Scientist: The feature of this target that stands out most is a tryptophan on a helix, a broad aromatic surface that a binder could cover. The target is a 4-oxalocrotonate tautomerase-like domain-containing protein from Actinomycetes, and the starting binder is a nanobody. Here are both chains, numbered sequentially from the first residue shown.
Target: MPHLTVHALESDLVGREAALIEKLTDAVVAVYGEWARSIAVVQLIGLPRGRWGIGGLSAEAPSPSVTFGIKEGAFSRPDADEIIARLVAGVTDAIAAVLGERVRSGVTIEFVGTRPGRSGVGGVVVTS
Starting binder: EVQLVESGGGLVQAGGSLRLSCVASGILNRSNAIAWYRQPPGNERDWVATIFLDNTNFADSVKGRFTVSRDNAKNTLYLQMNSLEPEDTATYYCWDFDNDIWGQGTLVTVSS

Computed backbone of the complex, before any changes:
């Protein structure tokens, strides 16, 4: 399951949440296909000013950061490098389209794969 | 290691119904995204439906006619196909996205 967590300034998110969720979901679907639309999860976490530090100082206009979670097996496929490149481009484009081109160059994306036995659903460990 | 086997295909008249089964050789995990695809004769595979946990989604062409259900005790997913049309003629496959495993397919022929 693709699970996107986006950290951004709250002031950048206000009034743009629905559009950002839609565009990020569209970016995931463009890579994986329409079958994935109902399973893509997007969570937006807004930080107030003063809670985003860079180099020991409060950042004035940080670009969003994205953590992209999925089962690790998705990154072991022969086309994984191409998929990752398309996700990086598509997610960055979606953020820039909604929050403005000024954030594009600073958008960061980290991919996190979960191994079998290292996640749970409904109180049950996922073994595969 | 998971293997998937589809069954239940056959010949049916337009307006009829069929229920396809997708049986997993291992435990069918609710957290695996499983999809039904179909390949019409001479065409590429088209997405039909997805099930993840208990959420389902369908291609526009089958909405309102097809449903998906799960029997966890039998490690089985079902595709219930109602109001079948000749355009539904295809080989139907189940696919486990997380493991990238396809079944061998089951043929559905809808005659007019």
């Amino acid at each position: 399951m693709p699970h996107l967590t986006v950290h951004a300034l709250e002031s950048d998110l206000v009034g743009r949440e629905a559009a950002l969720i839609e565009k990020l979901t569209d970016a995931v679907v463009a890579v994986y296909g329409e079958w994935a639309r109902s399973i893509a999860v997007v969570q937006l976490i807004g930080l107030p000013r003063g809670r985003w530090g860079i180099g020991g100082l409060s950042a004035e206009a940080p670009s969003p950061s994205v953590t992209f979670g999925i089962k690790e097996g998705a990154f072991s496929r022969p086309d994984a490098d191409e998929i990752i490149a398309r996700l990086v481009a598509g997610v960055t484009d979606a953020i820039a389209a909604v929050l403005g081109e000024r954030v594009r160059s600073g958008v960061t994306i980290e991919f996190v794969g979960t191994r079998p036995g290292r996640s749970g659903v409904g109180g049950v460990v996922v073994t595969s | 290691e998971v293997q998937l086997v589809e069954s239940g295909g056959g010949l049916v008249q337009a307006g009829g119904s069929l229920r396809l089964s997708c049986v997993a050789s291992g435990i069918l995990n609710r957290s695996n995204a499983i999809a039904w695809y179909r390949q019409p004769p001479g065409n590429e595979r088209d997405w039909v439906a997805t099930i993840f946990l208990d959420n389902t989604n369908f291609a526009d062409s089958v909405k309102g006619r097809f449903t998906v259900s799960r029997d966890n005790a039998k490690n089985t997913l079902y595709l219930q196909m109602n109001s079948l049309e000749p355009e539904d003629t295809a080989t139907y496959y189940c696919w486990d996205f997380d493991n990238d495993i396809w079944g061998q397919g089951t043929l559905v022929t809808v005659s007019s």

Colleague: That tryptophan is the target's Trp35. In the starting model, the binder's Trp47, Trp95 and Phe97 all pack against it, and the side chain of Thr50 hydrogen-bonds to its backbone. Nearby, the binder's Ser31, Asn32 and Asp98 engage the target's Lys71. All of this, the structures and every effect on binding alike, comes from computer prediction and not from a laboratory measurement.

Scientist: The first step is p.Ile34Val + p.Leu53Ile, one substitution in CDR1 and one in CDR2. If both went into the binder, would the complex be more or less stable?

Colleague: About equally stable, by prediction, so the starting design remains the current lead. Residue 34 has no steady target contact before or after. Leu53 only grazes the target's Val121, while Ile53 packs against it. Both swaps exchange one greasy side chain for another of similar size, which probably explains the small effect.

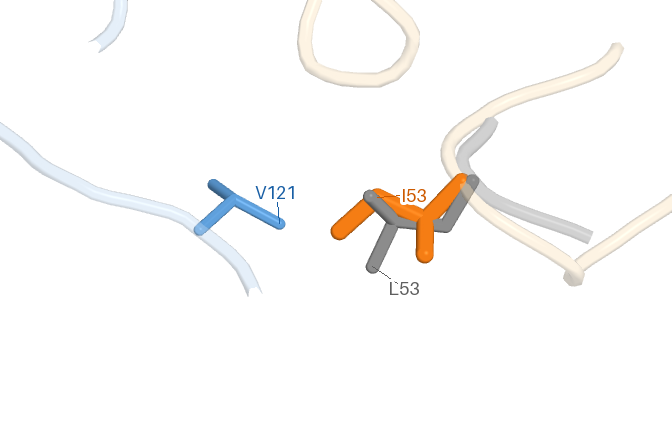
Close-up of p.Leu53Ile near the target's Val121, with the old side chain in gray, the new one in orange and the target's residues in blue. Each close-up shows one of several predicted models, with close polar atoms joined by dashes; some don't hold up in repeat predictions, and the text doesn't count them.

Scientist: Next is p.Asn57Arg + p.Phe97Val, in CDR2 and CDR3. How does this variant bind compared with the current lead?

Colleague: Much more weakly, according to the model, and the lead is kept. Asn57 had packed on the target's Ser38. Phe97 had packed on Tyr32, Trp35, Ile70 and Arg77, with a backbone hydrogen bond to Arg77. The variant never settles into a pose the model trusts, so there are no new contacts to read. Valine has no aromatic ring to set against Trp35, which may matter, but the arginine could be equally to blame.

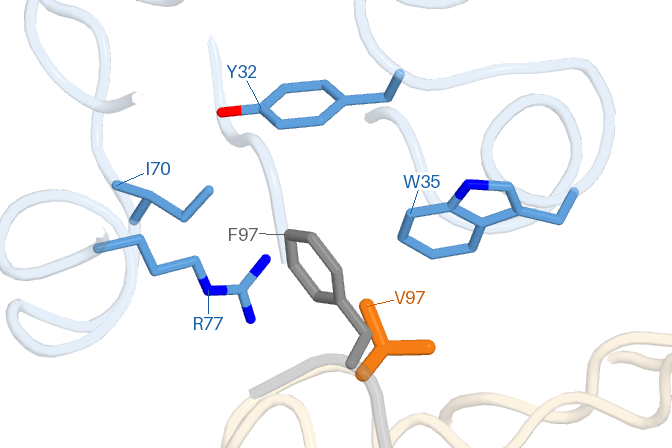
Close-up of p.Phe97Val, the variant laid onto the earlier design's pose, with the target's Tyr32, Trp35, Ile70 and Arg77.

Scientist: Then p.Asp100Asn alone, in CDR3. Would the binder bind better or worse after it?

Colleague: Neither; the predicted binding is similar, and the current lead stays. Asp100 packs on the target's Arg77, and so does Asn100. Ala33 and Phe97 also pick up contact with Met1, without a visible benefit. The two side chains are nearly the same size, so the negative charge seems to count for little here.

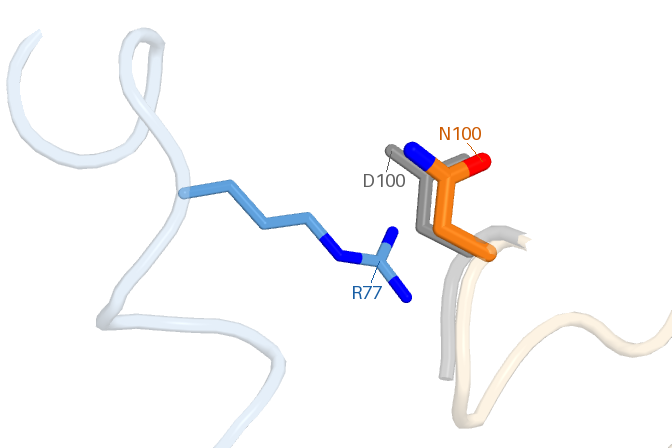
Close-up of p.Asp100Asn beside the target's Arg77.

Scientist: The next step is p.Thr50Ser + p.Asp98Lys + p.Asp100Leu. Gain, loss or no change?

Colleague: A large predicted loss, so nothing is carried forward. The lead has Thr50 hydrogen-bonded to the backbone of Trp35, Asp98 in a salt bridge with Lys71, and Asp100 against Arg77. The model finds no reliable placement for the variant. Lys98 would put a positive charge where the target already has Lys71, a likely source of repulsion, though three substitutions together can't be separated.

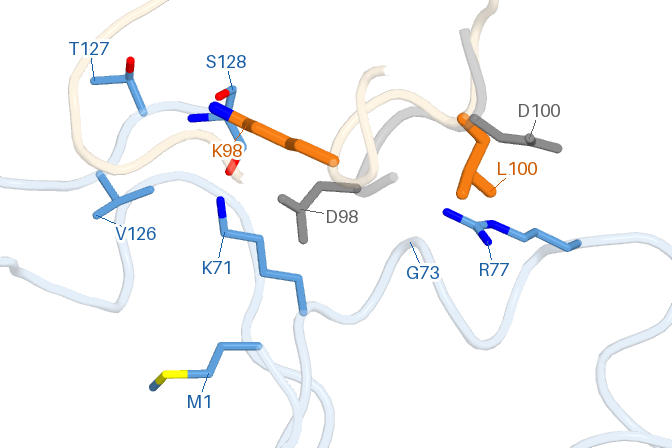
Close-up of p.Asp98Lys + p.Asp100Leu, the variant laid onto the earlier design's pose, with the target's Met1, Lys71, Gly73, Arg77, Val126, Thr127 and Ser128.

Scientist: Now p.Ser31Glu + p.Phe97Leu, in CDR1 and CDR3. Someone I work with thinks this variant binds more poorly than the current lead. Is that so?

Colleague: Yes, the prediction agrees, and by a wide margin; the lead is unchanged. Ser31 had hydrogen-bonded to Lys71 through both backbone and side chain, and packed on Val121 and Val126. Phe97 had its broad contact around Trp35. No trustworthy pose replaces them. Leucine, like valine earlier, is greasy but not aromatic, so losing the ring is a reasonable suspect, with Glu31 as a second one.

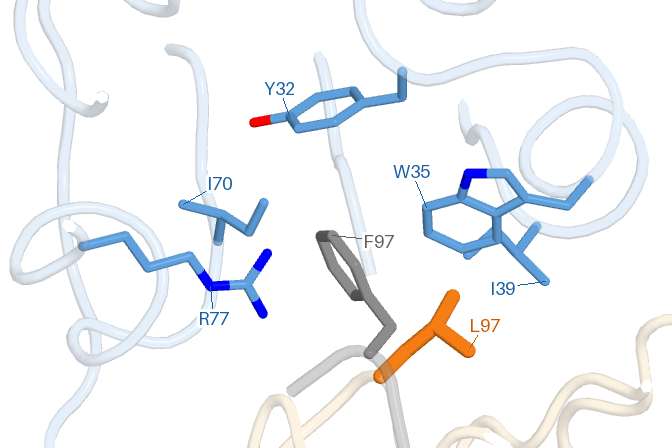
Close-up of p.Phe97Leu, the variant laid onto the earlier design's pose, with the target's Tyr32, Trp35, Ile39, Ile70 and Arg77.

Scientist: Next come two neighbors in CDR1, p.Arg30Tyr + p.Ser31Gly. Would the complex be more or less stable?

Colleague: More stable, the model predicts, and this variant becomes the current lead. Arg30 only grazed Val121, whereas Tyr30 packs on it. Gly31 keeps the backbone hydrogen bond to Lys71 but gives up the serine's side-chain bond and its packing. Gly26 gains a backbone hydrogen bond to Ser128. Tyrosine's aromatic surface probably suits Val121 better than a charged arginine, though the pair was only tested together.

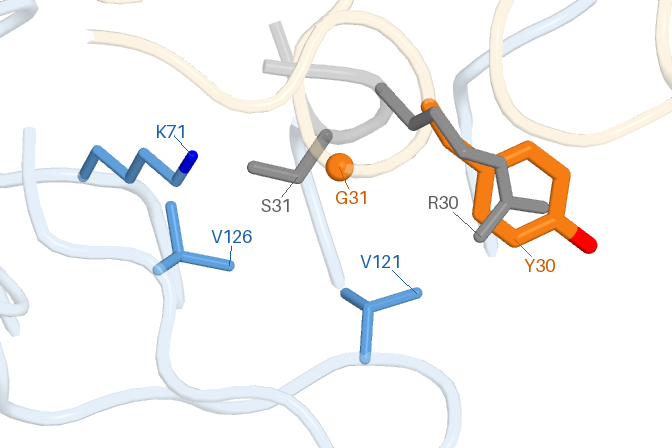
Close-up of p.Arg30Tyr + p.Ser31Gly, with the target's Lys71, Val121 and Val126.

Scientist: From that lead, the step is p.Thr50Ile + p.Trp95Phe + p.Asp98Ile. How does the variant bind by comparison?

Colleague: Far more weakly, as predicted, so the lead holds. The whole pose shifts. Ile50 packs on Ile39 but loses the hydrogen bond to Trp35's backbone, and Phe95 has no steady contact where Trp95 had packed on Trp35. Ile98 gains packing on Val121 and Val126 and backbone hydrogen bonds to Lys71 and Ser128, yet forfeits the salt bridge with Lys71. The new greasy contacts apparently don't repay what is lost.

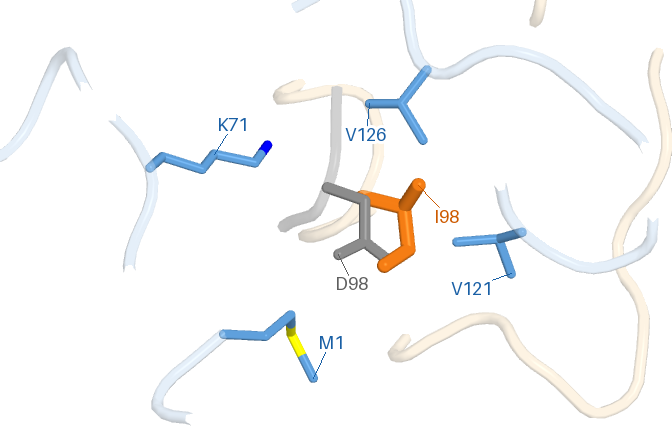
Close-up of p.Asp98Ile, the old binder laid onto the new pose, with the target's Met1, Lys71, Val121 and Val126.

Scientist: Back in CDR1, p.Tyr30Met + p.Gly31Met. Better or worse binding?

Colleague: Worse, apparently, in the prediction, and the current lead stands. Met30 drops the packing on Val121. Met31 takes that packing up but loses the backbone hydrogen bond to Lys71. The Gly26 bond to Ser128 and Asp100's contact with Arg77 disappear too. One methionine seems only to replace what the tyrosine did, at the price of polar contacts.

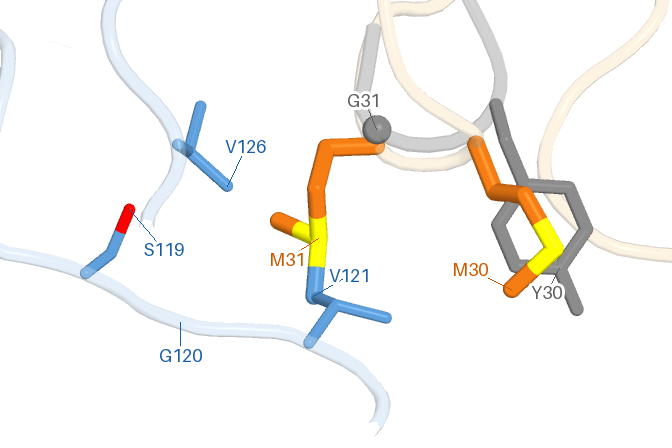
Close-up of p.Tyr30Met + p.Gly31Met, with the target's Ser119, Gly120, Val121 and Val126.

Scientist: Then p.Ala33Arg + p.Asn57Gly, in CDR1 and CDR2. Gain, loss or no change?

Colleague: A predicted loss; the lead is retained. Arg33 packs on Met1 and Ile39 but sits close to Lys71, which has the same charge. Gly57 keeps only a backbone hydrogen bond to Ser38, whereas Asn57's side chain had bonded to Ser38 and to the backbone of Glu34. Like charges and a missing polar side chain both plausibly hurt, in unknown proportion.

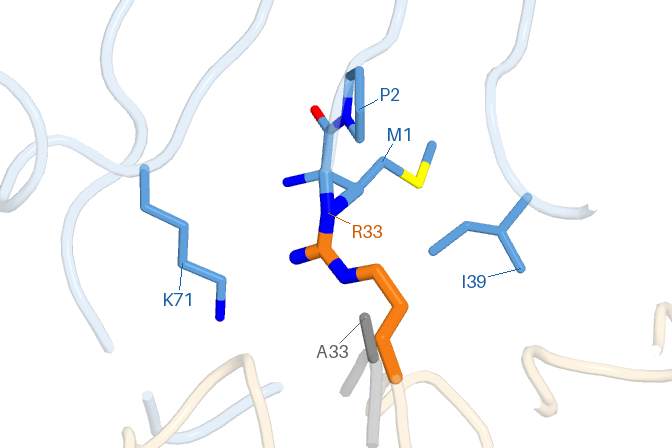
Close-up of p.Ala33Arg, with the target's Met1, Pro2, Ile39 and Lys71.

Scientist: The next step spans all three loops: p.Gly31Ser + p.Phe52Trp + p.Asp98His. My coworker expects poorer binding than the current lead. Is that right?

Colleague: No, the model has it binding more strongly, and it takes over as the current lead. The pose shifts again. Trp52 keeps Phe52's packing on Met1 and Ile39 and adds Val41. His98 trades the salt bridge for backbone hydrogen bonds to Lys71 and Ser128, plus packing on Val121 and Val126. Ser31 packs on Val121. Some contacts go, including Asn32's hydrogen bond to Lys71. The larger aromatic at 52 may help by covering more greasy surface, but the credit belongs to the trio.

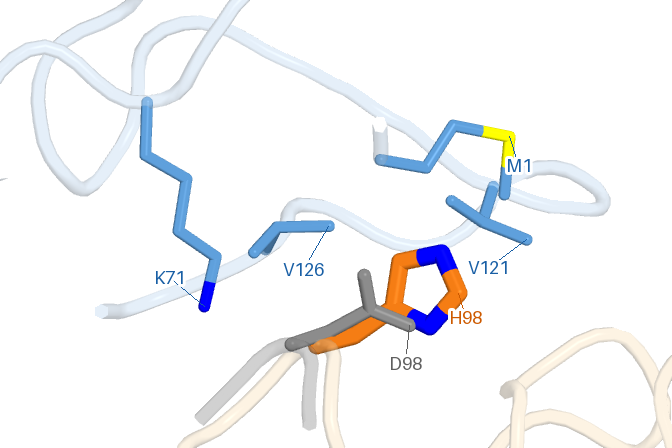
Close-up of p.Asp98His, the old binder laid onto the new pose, with the target's Met1, Lys71, Val121 and Val126.

Scientist: Now a single substitution in CDR1, p.Ile27Thr. More stable or less?

Colleague: Less stable, by prediction, and the lead remains. The contacts barely explain it, since both side chains merely graze Val124. Threonine is more polar, so it may be a poorer neighbor for a valine.

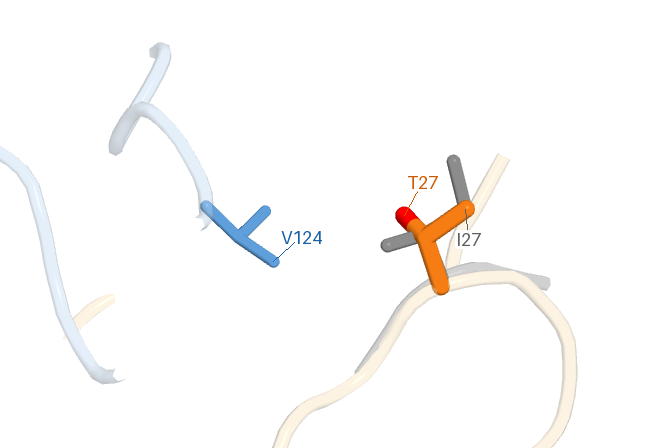
Close-up of p.Ile27Thr near the target's Val124.

Scientist: Next, p.Ala33Arg + p.Asn55Tyr, in CDR1 and CDR2. How does that variant bind?

Colleague: Much more weakly than the lead, the model suggests, so it is dropped. Ala33 had just touched Ile39, and Asn55 had packed on Ser38. The variant gives no dependable pose. Both new side chains are far bulkier than the old ones, so crowding is a fair guess, but the two can't be told apart.

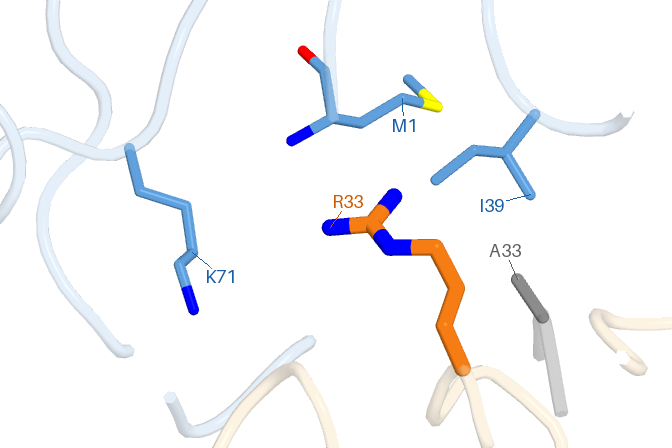
Close-up of p.Ala33Arg, with the target's Met1, Ile39 and Lys71.

Scientist: Then p.Asn57Tyr by itself, in CDR2. Better or worse?

Colleague: Far worse, in the prediction, and the current lead is kept. This one isolates position 57. Asn57's side chain hydrogen-bonds to Ser38 and to the backbone of Glu34, and it packs on Ser38. With tyrosine the model can't commit to a pose. The side chain is probably too large for a place that suits a compact polar one.

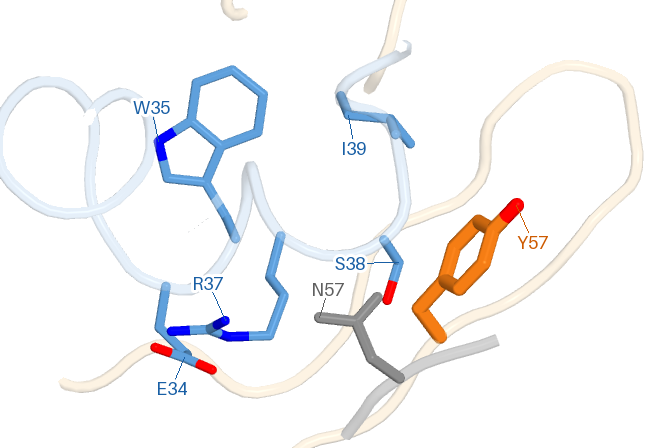
Close-up of p.Asn57Tyr, with the target's Glu34, Trp35, Arg37, Ser38 and Ile39.

Scientist: The next step is p.Thr50Leu + p.Asn99Thr. Gain, loss or no change?

Colleague: A large loss, as modelled, leaving the lead in place. Leu50 packs on Ile39 but cannot make Thr50's side-chain hydrogen bond to Trp35's backbone. Asn99 had hydrogen-bonded to Thr127, through side chain and backbone partners, and to Ser128; Thr99 only brushes Ser128. Asn55 also loses Ser38. The lost polar contacts likely outweigh the greasy one gained.

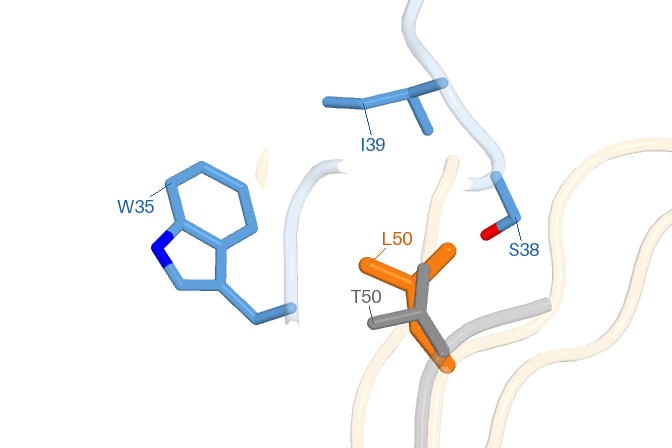
Close-up of p.Thr50Leu, with the target's Trp35, Ser38 and Ile39.

Scientist: Now p.Thr50Leu + p.Trp52Gln + p.His98Thr. The same coworker says it binds more poorly than the current lead. Do you agree?

Colleague: Yes, the predicted binding is much poorer, and the lead survives. At stake were Thr50's bond to Trp35, Trp52's packing on Met1, Ile39 and Val41, and His98's contacts with Lys71, Val121, Val126 and Ser128. No convincing pose emerges. Glutamine has no aromatic surface for that greasy patch, a likely part of the problem, but only a part.

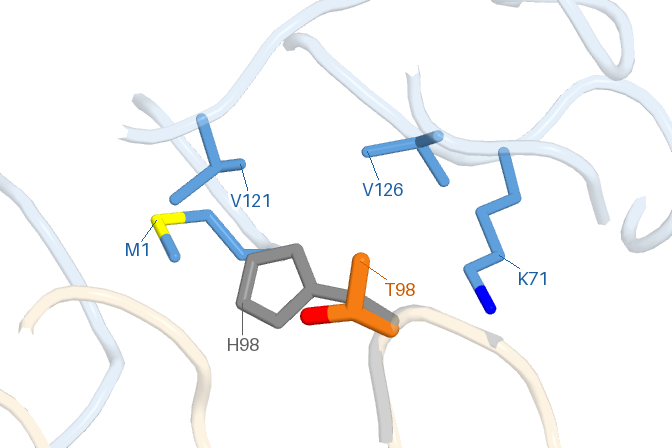
Close-up of p.His98Thr, the variant laid onto the earlier design's pose, with the target's Met1, Lys71, Val121 and Val126.

Scientist: And p.Leu28Gly, alone in CDR1. Would the complex be more or less stable?

Colleague: More stable, the model expects, and it becomes the current lead. The contacts hardly say why: neither residue touches the target steadily, and the one gain is a backbone hydrogen bond from Asn57 to Ser38. Removing a greasy side chain that has no partner may help.

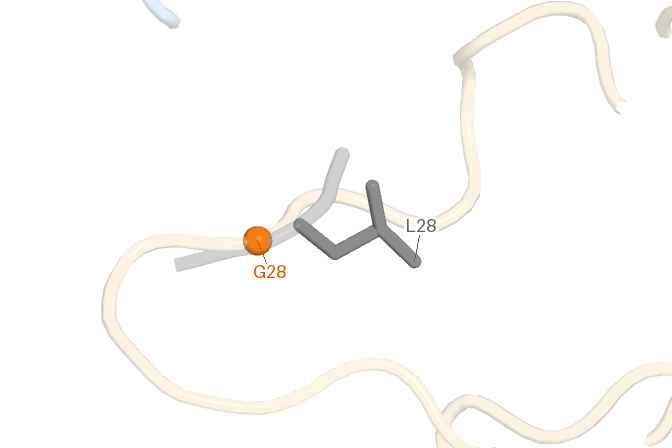
Close-up of p.Leu28Gly, with no target residue close enough to be drawn.

Scientist: So where does the design end up?

Colleague: That last variant is the overall best, predicted to bind far better than the start. It differs by Gly28, Tyr30, Trp52 and His98; residue 31 is serine again.
Final binder: EVQLVESGGGLVQAGGSLRLSCVASGIGNYSNAIAWYRQPPGNERDWVATIWLDNTNFADSVKGRFTVSRDNAKNTLYLQMNSLEPEDTATYYCWDFHNDIWGQGTLVTVSS

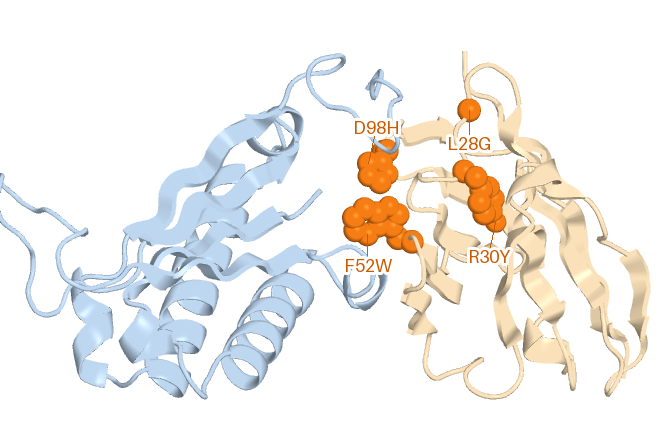
The whole final complex, target pale blue and binder pale orange, with the side chains that differ from the start shown as orange spheres.

Scientist: What does this target want from a binder, then?

Colleague: The predictions favor aromatic side chains over the greasy patches. Trp47, Trp95 and Phe97 cover Trp35, and Trp52 covers Met1, Ile39 and Val41. Smaller replacements at 95, 97 and 52 all appear in losing variants, though always with other changes.

Around that core they favor compact polar residues. Asn57 has the clearest case, since tyrosine alone is predicted to be ruinous. Asn99 serves Thr127 and Ser128, and Thr50 serves Trp35's backbone. Serine, isoleucine and leucine at 50 all sit in failing combinations, so the hydrogen bond may not be the whole story.

Near Lys71, it looks wise to avoid added positive charge: Lys98 and Arg33 both feature in losses, never alone. Position 98 accepts aspartate or histidine in good company. Toward Val121 and Val124, Tyr30 and Ile27 look preferable to methionine and threonine, with only the threonine tested alone. Gly28 beats leucine without a clear contact to explain it, while Asp100 can become asparagine at no evident cost.